# Nanobody mutations at the surface of a ChsH2 OB-fold protein

The nanobody covered a patch of strands on the ChsH2 C-terminal OB-fold domain-containing protein from Pseudomonadota, along with a neighbouring helix and loops. This surface mixed aromatic and aliphatic side chains with exposed backbone and several arginines.

Target sequence: MTEPVESPLAIYRRHLGRGELAYQYDPVSGRAVFYPRVAEAGRSGLEWRISRGLGSVYATTAIGTRDGGEYNVALIDLDEGFRMMSRVEGLPANEVRIGTRVQVRMRASESDGVLPVFDPVAG

Starting nanobody: QVQLQESGGGLVQPGGSLRLSCAASGDADSVQFVGWYRQSPGKQRELVATIDFLGVTNHVYSVKGRFTISRENAKNAWYLQMNSLKPEDTGVYYCHALLSDSSESWGQGTQVTVSS

A model of the two together, with the target as the first chain:
């Protein structure tokens, strides 16, 4: 029995809830695709896959908070060949450097649900 | 390819408001997230706000509570609502997109001038 078609965003969020960072793969081009929105469900030729969650910081910016602290917004290059926006935690924001090796972790947020964030790992 | 076009800049008095728009054309379905950046006179381009495909936003502290990034539902447009403008907000504002193939696109910029 076939299940109802889920939107790409619903699929992505379901995987986040399972502790998994899902992405899409295009077997024609051989490239990973990180799907940013609800697009045509079942776009021809794209396959869902689960990232191992390992990557490197491509770009980072420290953002000050009301309390005088900082967090970062980072672009992470995942080893599977896709890039995403996230945060690196477990380091002071100003110590997050381009090239820092990271591993994904799921964090619950009251306002945004389960989100992927990244922790530094030994290289 | 994706082209980004900013609009909505202008001259405004301190305390005023502007709404910047960023319209994407071409393969706009591939836009993963959008950021607004600004470049003030004599300074480097700096991040202002971001929004991703989950609707998660980030605003730098200097604009938090005054600026709000948003997007048109399932559309090719993003906005930066700027309230309580200050002379320090003067600069060229750029729209930036990360695409699904990891490439980036930038708009040409729109001038915002807050006269003191």

All structures and outcomes here were computed, and none was confirmed by experiment. Every mutation was in the nanobody, and numbering runs sequentially along each chain, without an antibody scheme.

## CDR2 and CDR3 against the helix and strands

The first design changed threonine 50 to isoleucine and serine 102 to arginine, and the modelled interface deteriorated sharply relative to the start. Ile50 kept the threonine's contact with target Met85. Arg102 formed a salt bridge with target Asp77, but crowded the like-charged Arg83 and lost the serine's hydrogen bond to its backbone. The backbone bond from binder Ser100 to target Phe34 and binder Leu47's contact with target Thr61 also vanished. Repulsion may have contributed, though neither mutation was tested alone.

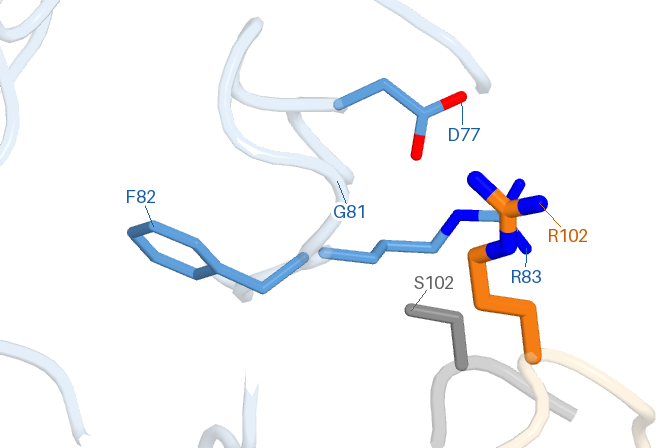
Serine 102 to arginine near Asp77 and Arg83, with the old side chain gray, the new one orange and target residues blue. Throughout, dashed lines are the polar contacts of just the one model drawn; the text follows the consensus of the predictions, so the two can differ.

Changing phenylalanine 53 to tryptophan left the modelled interface about level. The larger CDR2 ring still lay against the target's Leu9, Tyr12, Phe34 and Pro36, and reached Tyr35 too. However, binder Leu54 lost target Tyr12, and binder Val56 lost target Asp112 and Leu115. Gains and losses perhaps cancelled, and the starting design stayed ahead.

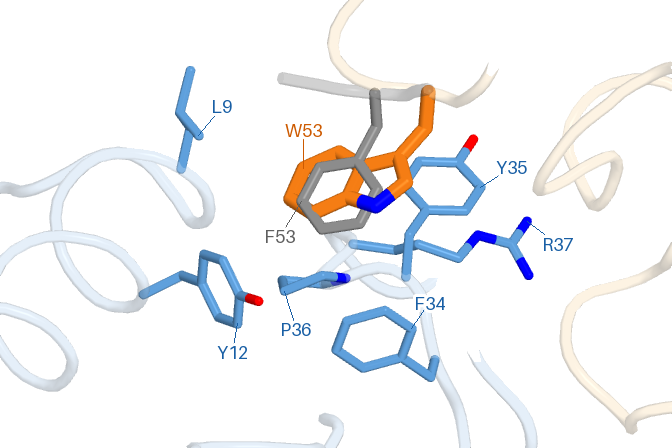
Phenylalanine 53 to tryptophan among target Leu9, Tyr12, Phe34, Tyr35 and Pro36.

With leucine 98 to tryptophan, the modelled interface deteriorated greatly. This CDR3 leucine had rested against target Arg83, whose long aliphatic stem can support nonpolar contact. The variant could not be placed reliably, so excess bulk was only a possible cause.

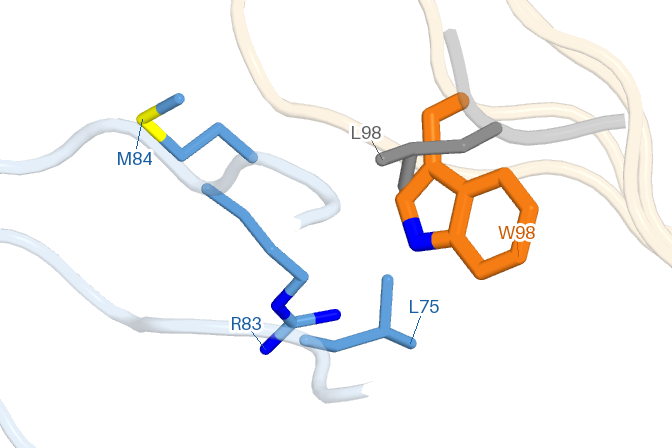
Leucine 98 to tryptophan near target Leu75, Arg83 and Met84.

Pairing glutamine 32 to tyrosine with serine 100 to valine also brought a steep deterioration. Gln32 in CDR1 had touched target Phe34 and hydrogen-bonded to the Arg83 backbone, while Ser100 had bonded backbone to backbone with Phe34. No dependable arrangement emerged, and the two effects could not be separated.

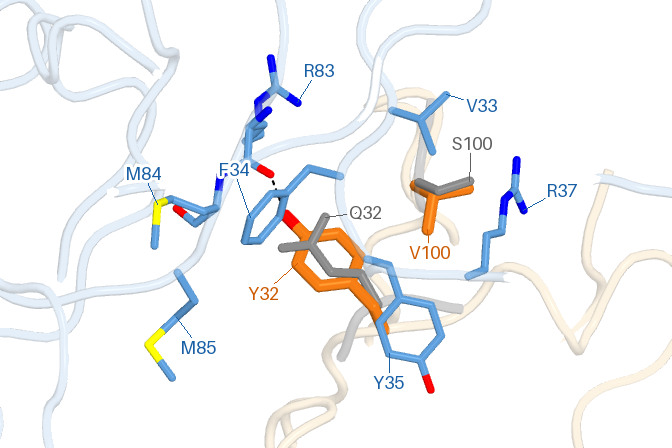
Glutamine 32 to tyrosine and serine 100 to valine near target Phe34, Tyr35, Arg37 and Arg83.

Aspartate 52 to asparagine, together with valine 56 to isoleucine, made little difference to the modelled interface. Position 52 still touched target Met85, and position 56 still met Asp112 and Leu115. These conservative CDR2 mutations seemed tolerated, but were not kept.

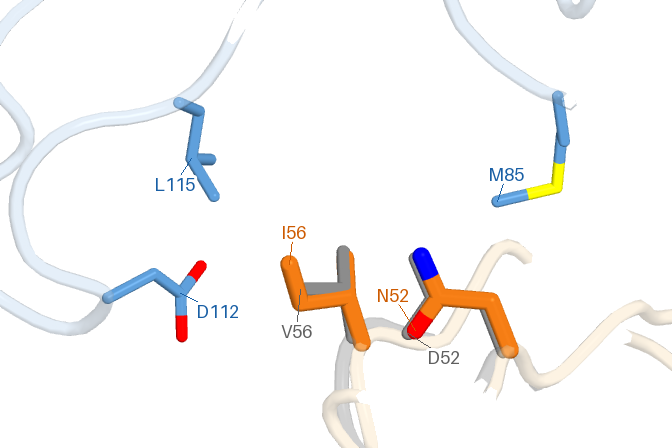
Valine 56 to isoleucine and aspartate 52 to asparagine beside target Met85, Asp112 and Leu115.

The modelled interface deteriorated heavily with serine 102 to tyrosine. The serine had shared hydrogen bonds with target Arg83, and the tyrosine design had no trustworthy placement. As with arginine, a large side chain may have been a poor fit so close to the target's backbone.

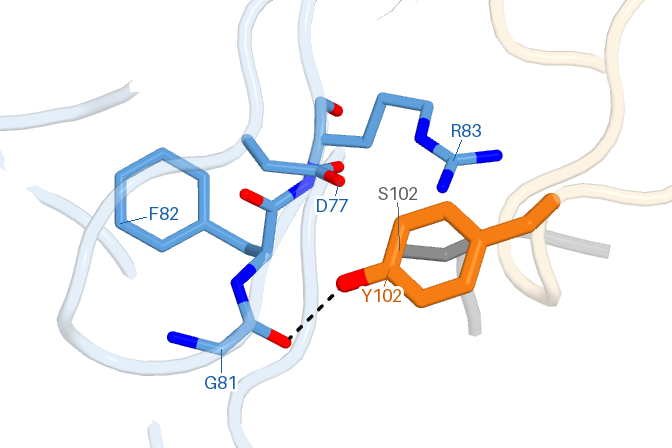
Serine 102 to tyrosine near target Asp77, Phe82 and Arg83.

Phenylalanine 53 to tyrosine caused the modelled interface to deteriorate. The ring kept its neighbours, reached target Tyr35 and gained a hydrogen bond to Tyr12, so the contacts did not explain the result. Since tryptophan had been tolerated, the cost of burying a hydroxyl seemed likelier than a size limit.

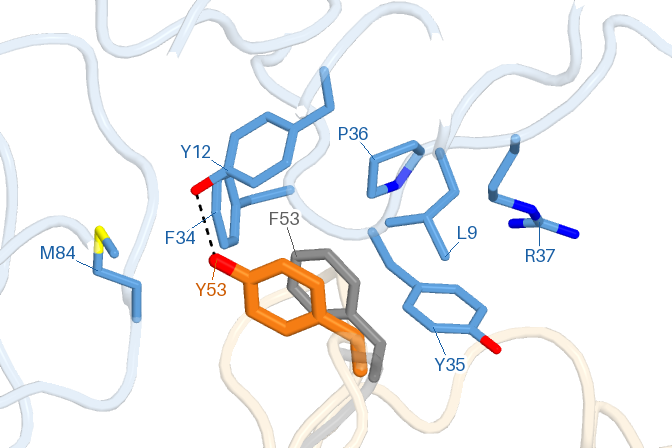
Phenylalanine 53 to tyrosine among target Leu9, Tyr12, Phe34, Tyr35 and Pro36.

When phenylalanine 53 to tryptophan was combined with glutamate 104 to methionine, the modelled interface improved, making this the best design so far. Trp53 made the same trades as before. In CDR3, Met104 lay against target Tyr58, where the glutamate had formed a hydrogen bond. Tryptophan alone had been neutral, so the gain probably came from methionine, whose flexible, nonpolar chain suits an aromatic ring.

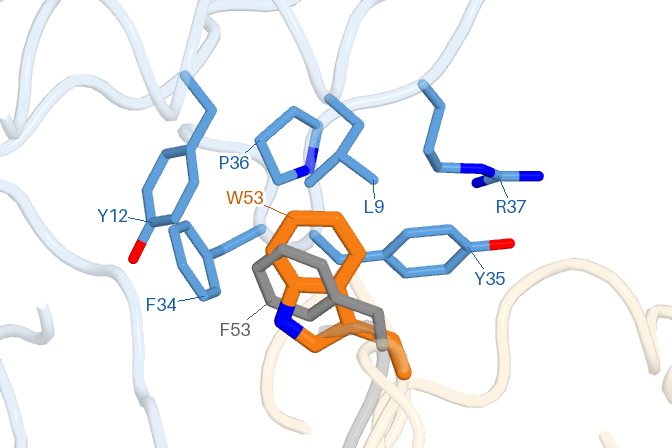
Phenylalanine 53 to tryptophan, one of the paired mutations, beside target Leu9, Tyr12, Phe34, Tyr35 and Pro36.

## CDR1 and its neighbours around the target's Phe34 to Arg37 loop

Against that design, glutamine 32 to leucine plus valine 56 to methionine produced a large deterioration. Gln32 had been hydrogen-bonding to the backbone of target Phe34 and Arg83, whereas Val56 had no consistent partner. Leucine's side chain cannot make such bonds, but with paired mutations and an uncertain placement, that explanation remained a guess.

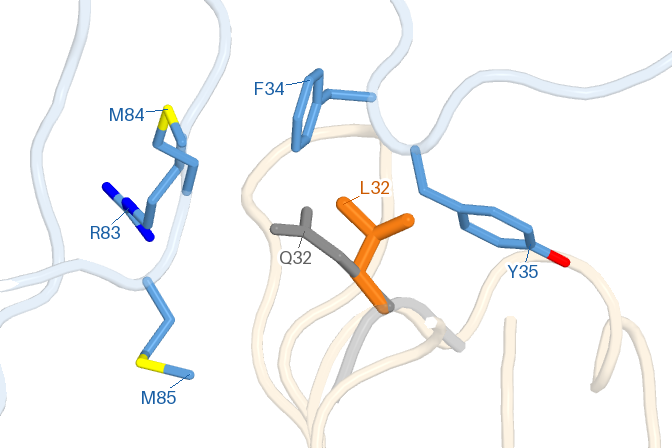
Glutamine 32 to leucine, laid onto the earlier design's pose, near target Phe34, Tyr35 and Arg83.

Valine 31 to lysine made the modelled interface deteriorate severely. Both side chains only grazed target Tyr35, leaving the contacts uninformative. The valine may have helped shape CDR1.

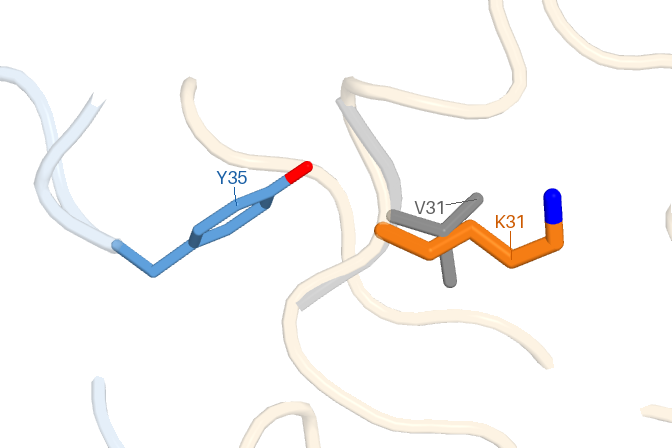
Valine 31 to lysine beside target Tyr35.

Serine 100 to aspartate improved the modelled interface and joined the best design so far. The backbone bond to target Phe34 survived, a contact with Val33 appeared, and the serine's hydrogen bond to Arg37 became a salt bridge. Binder Asp27 also formed a salt bridge with that arginine, and the backbone of binder Asp29 bonded to it. A short acidic side chain apparently complemented the charge without disturbing the backbone pairing.

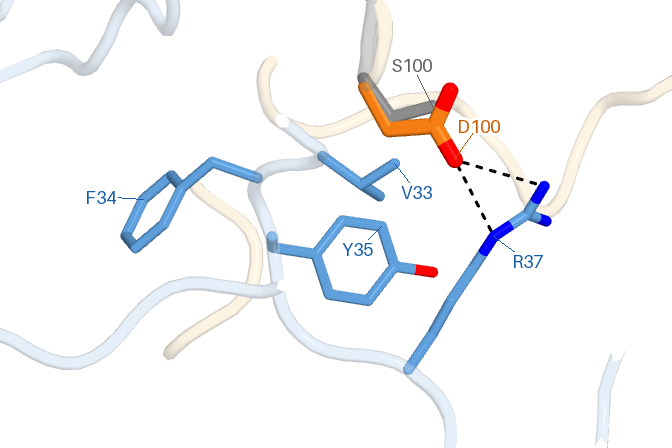
Serine 100 to aspartate beside target Val33, Phe34, Tyr35 and Arg37.

After serine 30 to histidine, the modelled interface deteriorated. The serine had only brushed target Tyr35 and Arg37, while the histidine hydrogen-bonded to Glu40. Binder Asp27 and Asp29 both lost their links to Arg37, which probably outweighed the new bond.

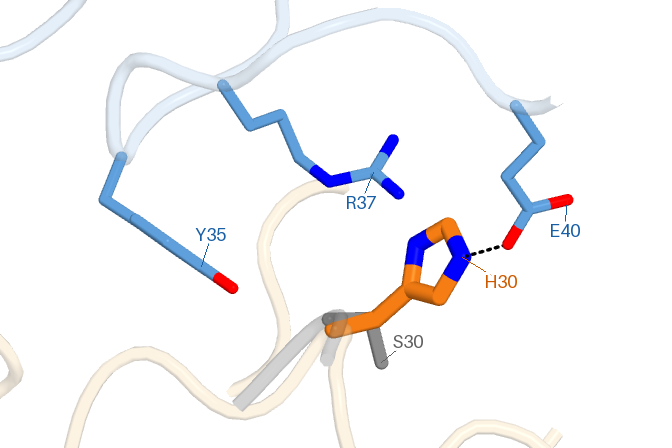
Serine 30 to histidine near target Tyr35, Arg37 and Glu40.

A deterioration also followed aspartate 29 to tyrosine. Its backbone still bonded to target Tyr35 but no longer to Arg37. Binder Asp27 lost its salt bridge and sat near the like-charged target Glu40. Again, disruption around Arg37 looked costly.

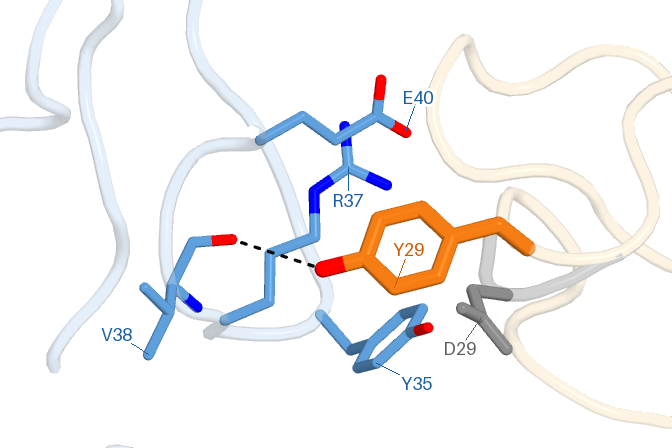
Aspartate 29 to tyrosine near target Tyr35, Arg37 and Glu40.

## The strand surface at the target's Tyr58, Arg83 and Met85

The design with leucine 98 to threonine showed a major deterioration. The shorter side chain scarcely reached target Arg83, while binder Asp27 lost target Arg37 and binder Asp52 lost target Met85. Taken with the tryptophan result, this suggested a need for a medium-sized nonpolar residue.

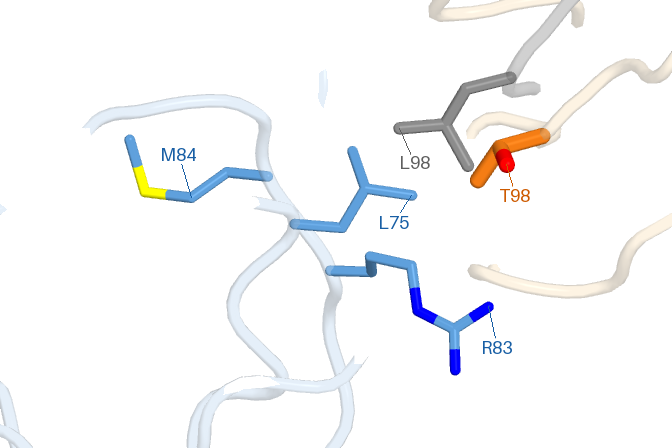
Leucine 98 to threonine near target Leu75, Arg83 and Met84.

Mutating methionine 104 to lysine led the modelled interface to deteriorate drastically. Contact with target Tyr58 disappeared and the nanobody shifted. Binder Gln32 reached target Leu75 and Met85, but binder Asp27 and Asp29 lost their bonds to the Arg37 loop. Methionine had now outdone both charged residues here, consistent with a nonpolar preference.

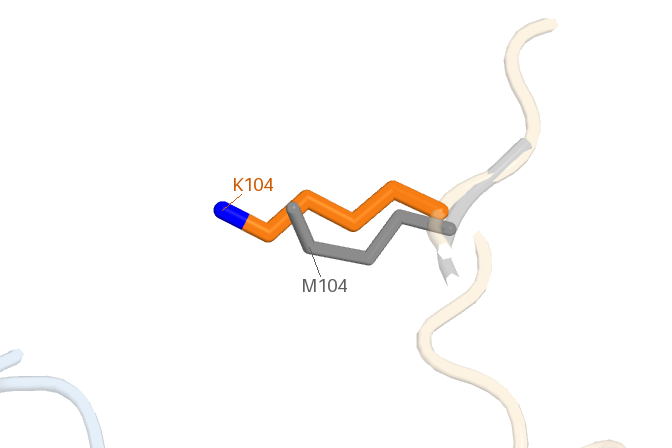
Methionine 104 to lysine, with the old binder laid onto the new pose and no target residue close enough to draw.

The modelled interface improved with phenylalanine 33 to threonine, which was carried forward. The CDR1 ring had touched target Leu75 and Met85, and threonine kept only Met85. Losing a contact did not explain the gain, though the smaller residue may have relieved crowding.

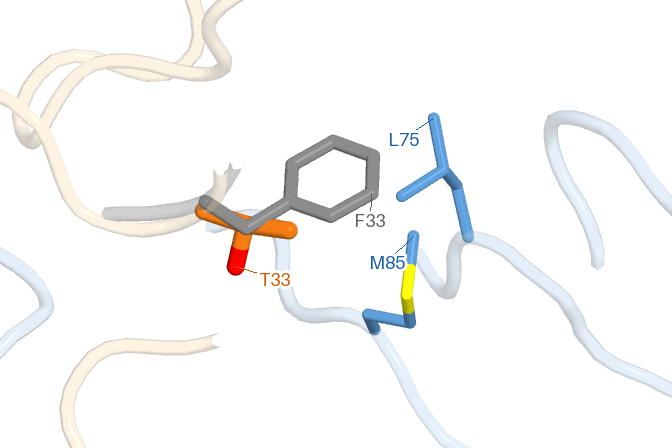
Phenylalanine 33 to threonine beside target Leu75 and Met85.

Valine 56 to asparagine with serine 102 to phenylalanine gave a very marked deterioration. Val56 had touched target Asp112, and Ser102 had retained its bonds to target Arg83. The variant's placement was unreliable and neither mutation was isolated, but the result fitted the earlier trouble with bulk at position 102.

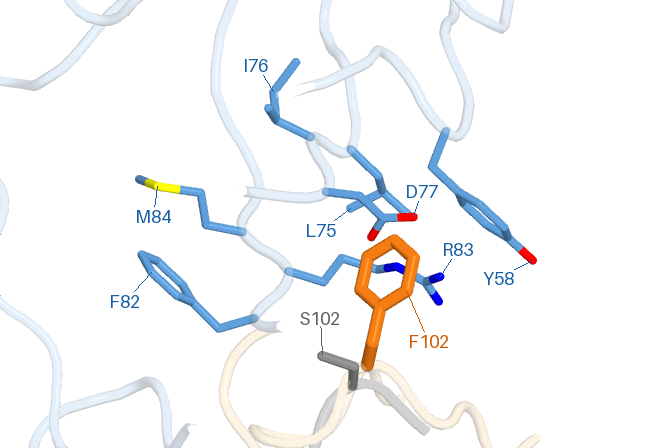
Serine 102 to phenylalanine, laid onto the earlier design's pose, near target Asp77, Phe82 and Arg83.

## The whole interface

The best design overall carried phenylalanine 33 to threonine, phenylalanine 53 to tryptophan, serine 100 to aspartate and glutamate 104 to methionine. Its modelled interface was confidently predicted and greatly improved over the start.

Final nanobody: QVQLQESGGGLVQPGGSLRLSCAASGDADSVQTVGWYRQSPGKQRELVATIDWLGVTNHVYSVKGRFTISRENAKNAWYLQMNSLKPEDTGVYYCHALLDDSSMSWGQGTQVTVSS

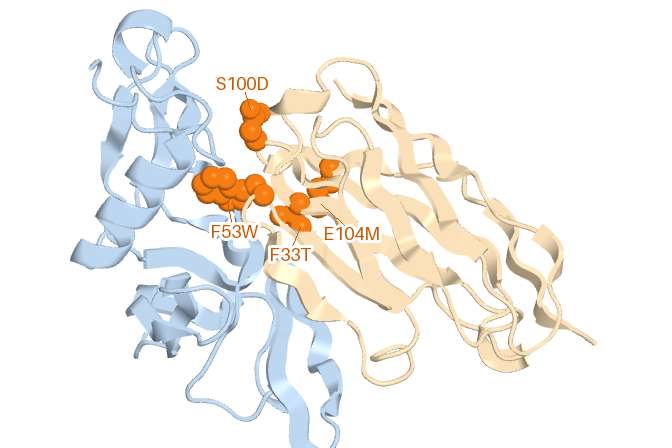
The whole final complex, with the target pale blue, the binder pale orange and side chains differing from the start as orange spheres.

The predictions favored acidic binder residues around target Arg37, notably Asp100 with support from Asp27, and preserved hydrogen bonds from binder Gln32, Asp100 and Ser102 to the backbone of target Phe34 and Arg83. They also favored leucine at binder position 98 against Arg83, methionine at 104 against Tyr58, and a compact threonine at 33 beside Met85. The patch formed by target Leu9, Tyr12, Phe34 and Pro36 accepted phenylalanine or tryptophan at position 53.

They argued against bulk at binder position 102, tyrosine at 53, tryptophan or threonine at 98, lysine at 31 or 104, and CDR1 mutations that loosened the hold on target Arg37. A new hydrogen bond or salt bridge was no guarantee of a better modelled interface, especially when established ones were lost.